Nanobody substitutions against a barrier-to-autointegration factor-like protein

The target is the barrier-to-autointegration factor-like protein from Pancrustacea.

Target sequence: MSSTSQKHRNFVAEPMGEKPVTELAGVGEVLGSRLESQGFDKASVVLGQFLVLKKNKELFQDWMKDVCGANTKQSSDCYQCLSDWCDEFL

Starting nanobody, numbered sequentially along the chain: QLQLVESGGGLVQAGGSLRLSCTASGSTDIMGWFRQGPGKEREFVAYIFLEIDYTYYADSVKGRFTISRDNAKNTLYLQMNSLKSEDTAVYYCAALSLSDGIHLVWGKGTRVTVSS

Here is the predicted structure of the unmutated complex.
Amino acid sequence: MSSTSQKHRNFVAEPMGEKPVTELAGVGEVLGSRLESQGFDKASVVLGQFLVLKKNKELFQDWMKDVCGANTKQSSDCYQCLSDWCDEFL
Amino acid sequence: QLQLVESGGGLVQAGGSLRLSCTASGSTDIMGWFRQGPGKEREFVAYIFLEIDYTYYADSVKGRFTISRDNAKNTLYLQMNSLKSEDTAVYYCAALSLSDGIHLVWGKGTRVTVSS
């Protein structure tokens, strides 16, 4: 049995548009501020990074640790959120 | 429709340098390079997020390759220095437009061969 957060379900329910990066599962205010300071202020820009890494989970998690200090759970949640969004809309 | 045309591939000796170019036919938000070596899957090389001026490199090319863009020419460059035989591959330009379906668009590739 899998479980997902409400934040995850809300994000994957519709096109991401111009949603801020903090609407991604696993990305709260602290990680969001760090991502924004590097220019990753929208979820779509983080999606770009996800896609450029060809949805490779380990590479994406390494990048999140490097760019904003994400721990394994935070980056795994964000990865799964983006992966599920892509499955629905791409 | 967005089209990407790569150029600059060729034969070069190990330790040498080569500069690849990729010209886009329209607006892009994120551009980068991938490569596919013999018998391997296509792998990430480098990307630039144009508006935020953020670059990211695969570990295998850090310090040797530099990605850059000439906005006036709508052209992406990959400067490849200290080339090794394992850099032999077909190099593909890729681009993403955030306003146009959010799909990677690929060029046809340019071949780079590094001889020992």

All structures and outcomes here come from computation, not laboratory measurement.

1. What does F49M+I52V do to the starting nanobody, the first baseline? Prediction: Computed binding goes down. In the baseline, binder F49 rests against target F40, V45, G48 and Q49, while binder I52 covers target loop residues G39 and F40. The variant cannot be placed reliably on the target. Lost hydrophobic coverage is a plausible cause, but neither substitution can be singled out.

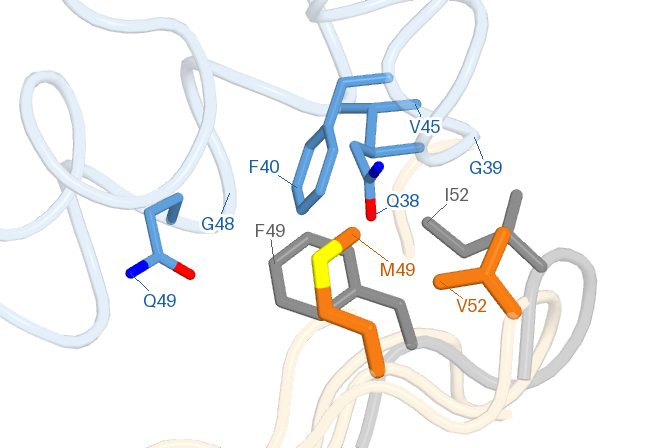
F49M+I52V near target F40, V45, G48 and Q49, with old side chains gray, new ones orange and target residues blue. The close-ups each come from a single predicted structure, whose polar contacts are dashed; a bond that most other predictions lack is treated as absent in the text.

2. How does I30L fare? Prediction: The calculation disfavors it. Binder I30 lies against target G48, where the lack of a side chain exposes the helix backbone. Leucine yields no dependable pose despite being the same size, which suggests that shape matters here.

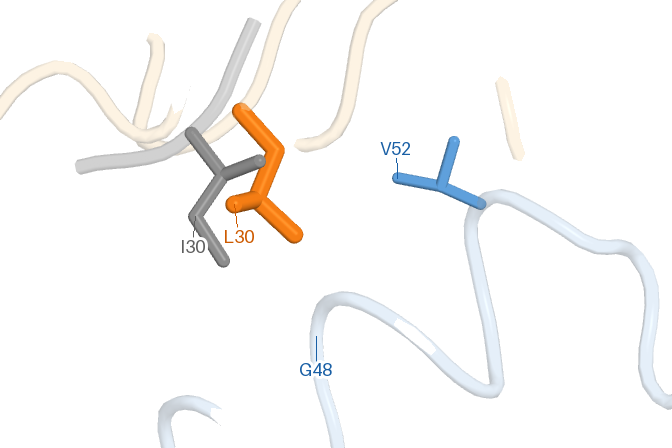
I30L beside target G48 and V52.

3. What follows from L98T? Prediction: Computed binding falls. Binder L98 only grazes target S44, and with the smaller, more polar threonine the complex is uncertain. So faint a contact does not explain the loss.

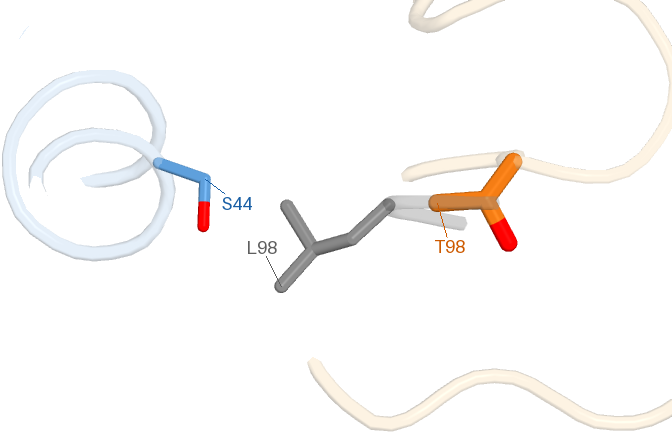
L98T overlaid on the baseline pose, near target S44.

4. What happens with F49V? Prediction: This variant is disfavored. The binder's ring spans target loop residue F40 and helix residues V45, G48 and Q49, whereas valine gives no trustworthy placement. It is probably too short to bridge that surface.

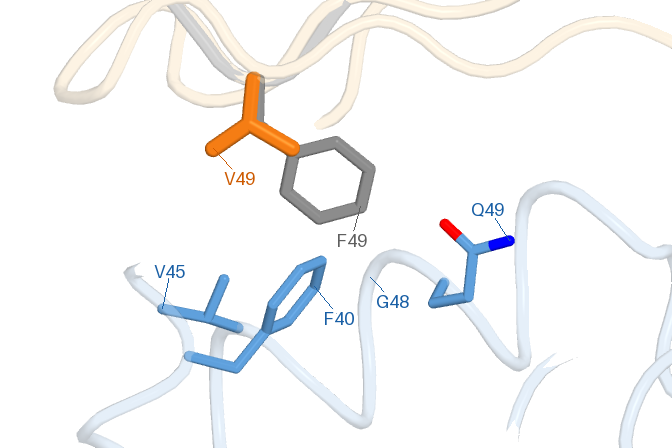
F49V facing target F40, V45, G48 and Q49.

5. Does L104I change anything? Prediction: Computed binding stays about level. The light touch of binder L104 on target L51 disappears, while binder L98 settles against target G48. These small changes may offset each other, and the baseline stands.

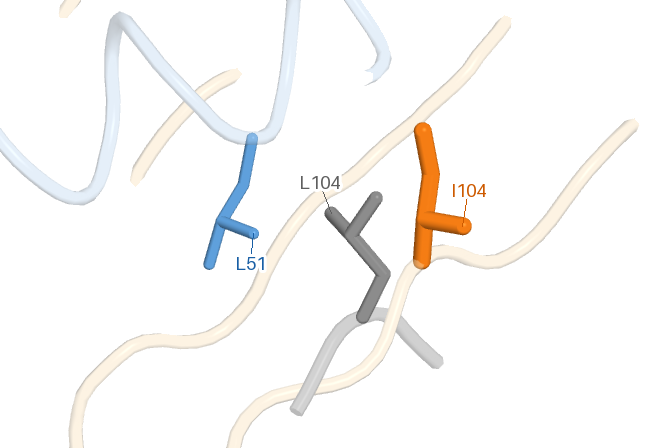
L104I next to target L51.

6. What is the effect of F49V+I52N? Prediction: Computed binding declines. The binder's hydrophobic contacts around target G39, F40 and the adjoining helix give way to an uncertain pose. F49V is already disfavored alone, so the part played by the polar asparagine is unclear.

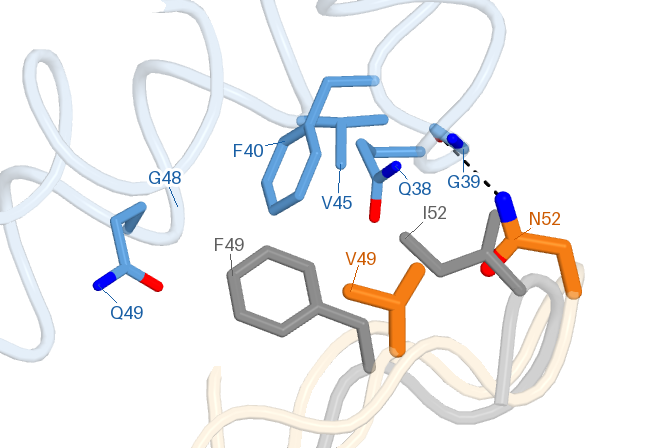
F49V+I52N near target G39, F40, V45 and Q49.

7. How does the calculation treat L104F? Prediction: It is strongly favored. Where leucine only brushes target L51, phenylalanine lies against target V52 and K54, and binder L98 gains contact with target G48. The larger ring probably reaches nonpolar surface that leucine and isoleucine miss. L104F enters the baseline.

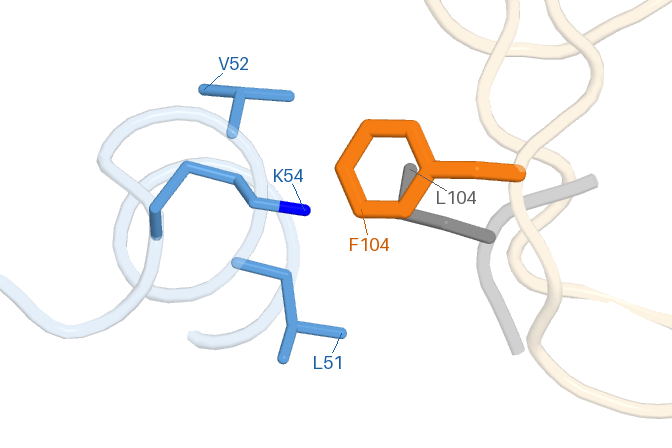
L104F with target L51, V52 and K54.

8. What does Y47F do? Prediction: Computed binding drops sharply. Binder Y47 hydrogen-bonds to target Q49 and leans on both Q49 and V52. Removing just the hydroxyl leaves no reliable pose. A bulky ring with no polar tip may be a poor neighbor for the glutamine's amide.

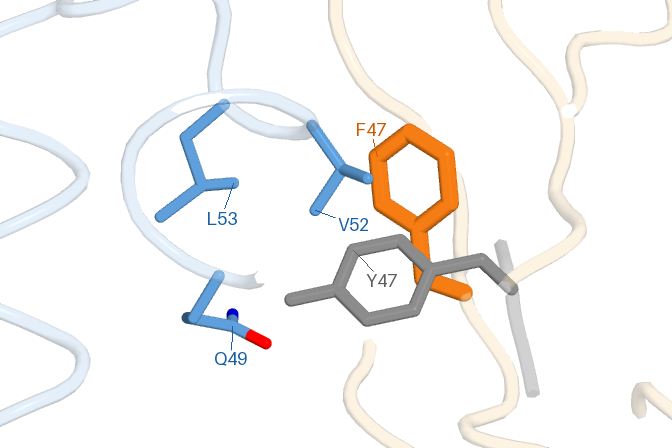
Y47F beside target Q49, V52 and L53.

9. What comes of G101P? Prediction: Computed binding goes up. Neither residue at binder position 101 keeps a contact with the target, so contacts do not explain the gain. Proline restricts the backbone and may steady the loop. G101P joins L104F in the baseline.

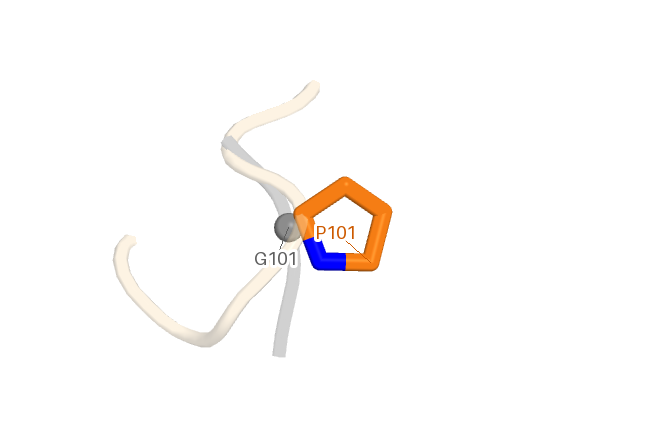
G101P, with no target residue near enough to draw.

10. How does I30T compare with the baseline? Prediction: It is heavily disfavored. Binder I30 now touches target G48 and V52, and the threonine variant has no well-defined placement. A shorter side chain bearing a hydroxyl probably suits this nonpolar patch poorly.

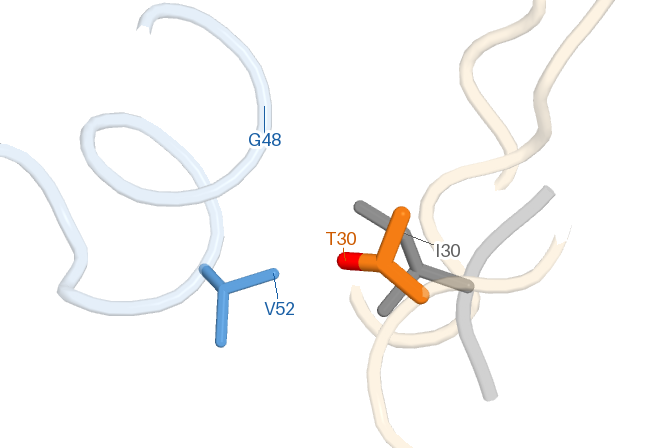
I30T near target G48 and V52.

11. What about L98H? Prediction: Computed binding goes down steeply. Binder L98 sits against target G48 in this baseline, while histidine leaves the pose in doubt. Together with L98T, this suggests that the position prefers a hydrophobic side chain.

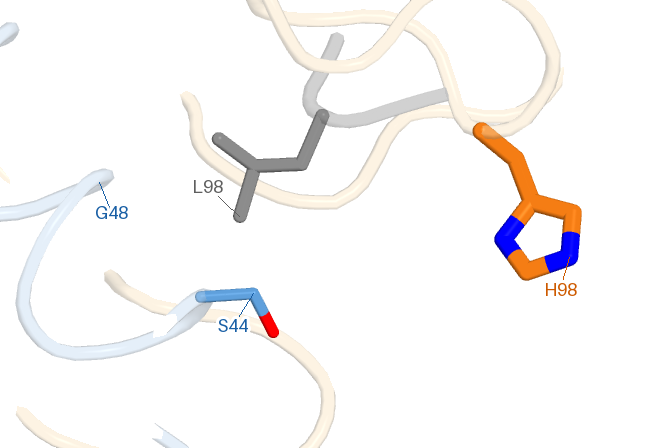
L98H superimposed on the baseline pose, by target S44 and G48.

12. Where does Y47T+H103G lead? Prediction: The calculation favors the pair. Binder T47 keeps tyrosine's contact with target V52 but gives up target Q49, hydrogen bond included. Binder position 103 has no lasting contact before or after. Binder F44 gains target V52, binder L96 and F104 lose it, and F104 also leaves target K54. The hydrogen bond is evidently dispensable in this setting, but the contacts do not explain the gain, and neither substitution can take sole credit. Both enter the baseline.

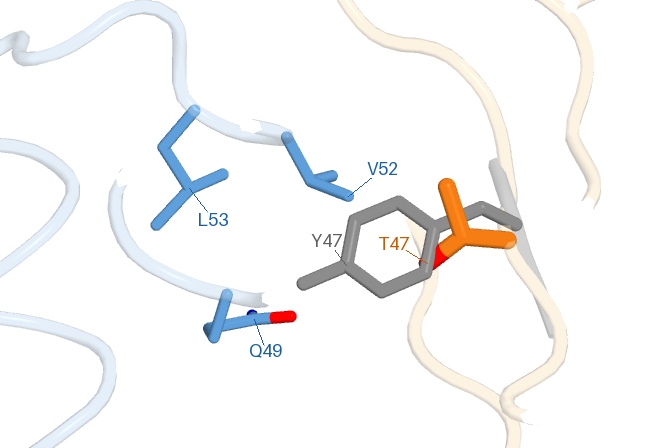
Y47T with target Q49, V52 and L53.

13. What happens with Y54G? Prediction: Computed binding falls a long way. Binder Y54 rests on target F40 and hydrogen-bonds to target W63. Glycine has no side chain to do either, which probably explains why no convincing complex emerges.

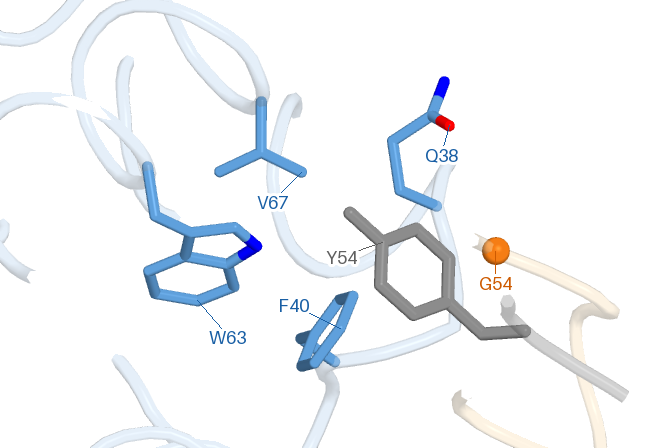
Y54G near target Q38, F40, W63 and V67.

14. And with Y54N? Prediction: It is strongly disfavored. Binder N54 still touches target F40, but the hydrogen bond to target W63 is gone. Elsewhere, binder F34 and F44 lose target V52, while binder F44, Y56 and F104 gain target L59, L53 and V52, respectively. Polarity without tyrosine's reach and ring seems insufficient.

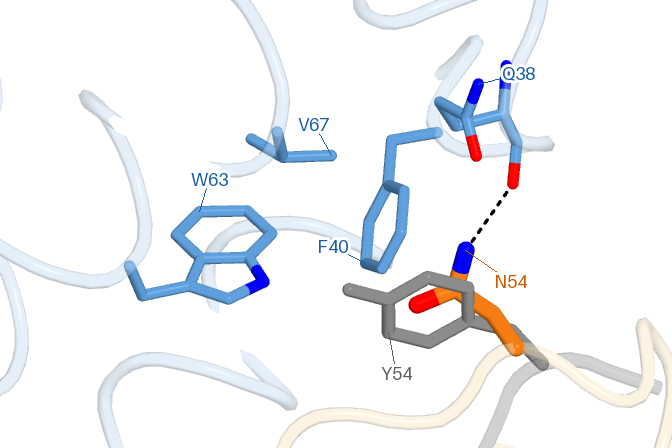
Y54N facing target Q38, F40, W63 and V67.

15. How does I30T fare on the present baseline? Prediction: Computed binding again drops sharply. Binder T30 retains target V52 but loses target G48, and a salt bridge appears between binder K62 and target D66. That new pairing apparently cannot make up for isoleucine's fit against the helix.

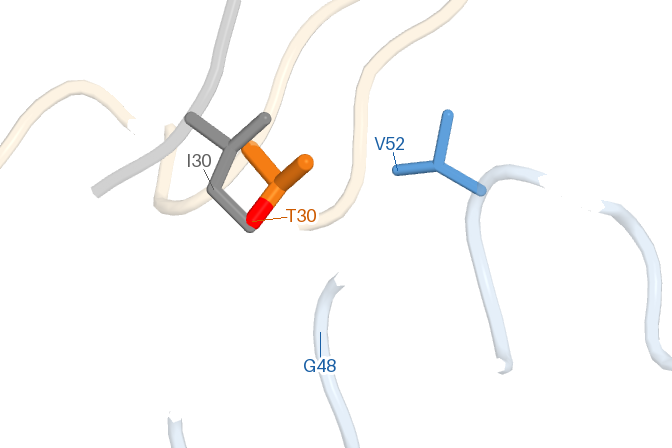
I30T alongside target G48 and V52.

16. What does Y56N+F104V do? Prediction: The calculation disfavors it by a wide margin. Binder Y56 lies on target W63 and binder F104 on target L51, and with both rings replaced the binder cannot be positioned with confidence. Reduced packing is a likely cause, though the two effects cannot be separated.

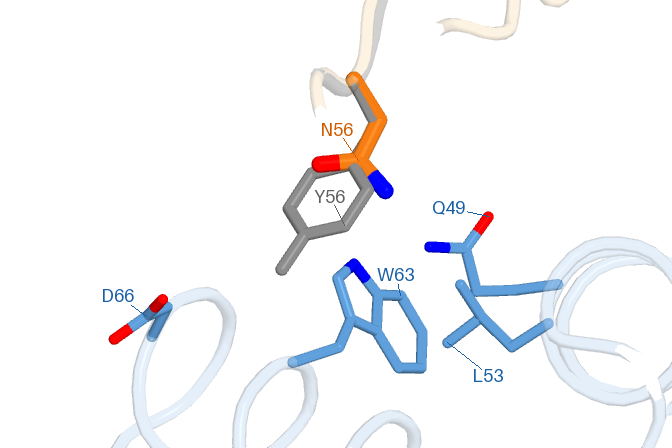
Y56N overlaid on the baseline pose, near target Q49, L53, W63 and D66.

17. What is the effect of F49Y? Prediction: Computed binding rises. Binder Y49 keeps the ring's contacts with target F40 and V45, no longer rests on target G48, and hydrogen-bonds to both the backbone and side chain of target Q49. Binder R42 gains a backbone hydrogen bond to target K54, while binder I30 loses target V52. The hydroxyl seems to add polar anchoring to a ring that already fits. F49Y joins the baseline.

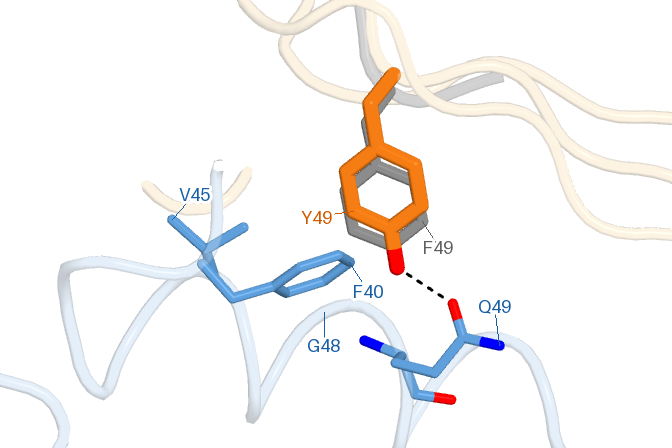
F49Y among target F40, V45, G48 and Q49.

18. How does Y49W compare? Prediction: It is heavily disfavored. Binder W49 touches target F40, V45, G48 and Q49 and still hydrogen-bonds to the Q49 side chain, but no longer to its backbone. Binder R42 loses its bond to target K54, and binder F34 and F44 leave target V52. Binder I30 regains that valine, and binder Y54 adds packing with target Q38 and W63. The bulkier ring may shift the binder, so that the new contacts come at the expense of more useful ones.

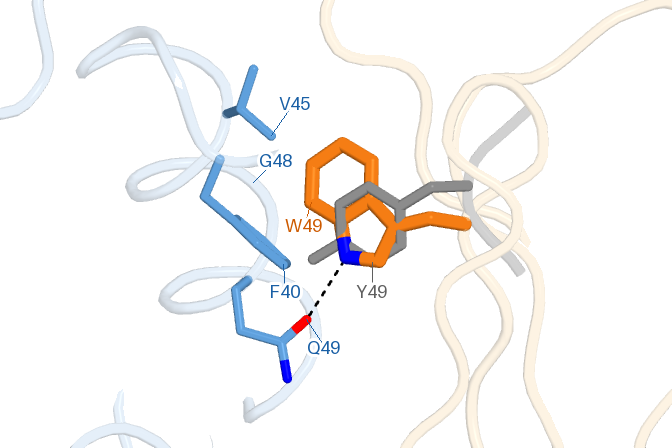
Y49W among target F40, V45, G48 and Q49.

The best design overall carries Y47T+F49Y+G101P+H103G+L104F. The calculation favors it strongly over the start, and its interface is predicted with confidence.

Final sequence: QLQLVESGGGLVQAGGSLRLSCTASGSTDIMGWFRQGPGKEREFVATIYLEIDYTYYADSVKGRFTISRDNAKNTLYLQMNSLKSEDTAVYYCAALSLSDPIGFVWGKGTRVTVSS

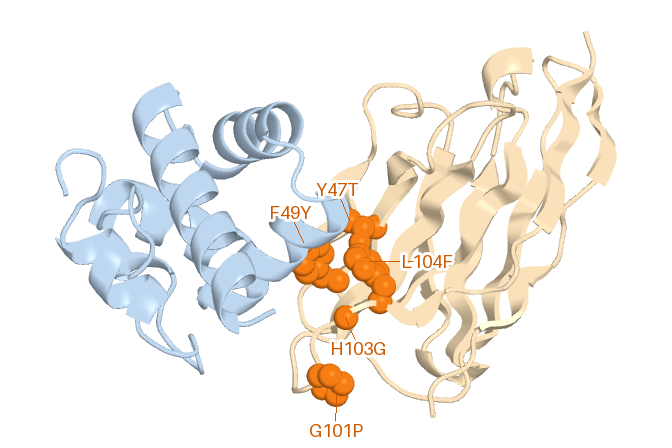
The whole final complex, with the target pale blue, the binder pale orange and side chains that differ from the start as orange spheres.

Against this target, the predictions favor a largely hydrophobic binder surface with well-placed hydroxyls. At binder position 49 they prefer tyrosine, which covers target F40 and V45 and hydrogen-bonds to target Q49. They also prefer tyrosine at position 54, against target F40 and V67 and bonded to target W63. Isoleucine is favored at position 30, over target G48, and phenylalanine at 104, which ends up on target L51. Leucine at 98 and proline at 101 are preferred even without steady final contacts, and T47 and G103 are supported only as a pair.

Binder F34, F44, T47 and L96 complete the modelled cover from target G48 to K54, aided by the backbone bond from binder R42. Binder I52 meets target G39 and F40, binder Y56 meets target W63, and binder I102 meets target W85 and L90, though no variant isolates these contributions.

The predictions advise against valine or tryptophan at binder position 49, small residues at 54, leucine or threonine at 30, polar residues at 98, phenylalanine at 47, and removing the rings at 56 and 104 together.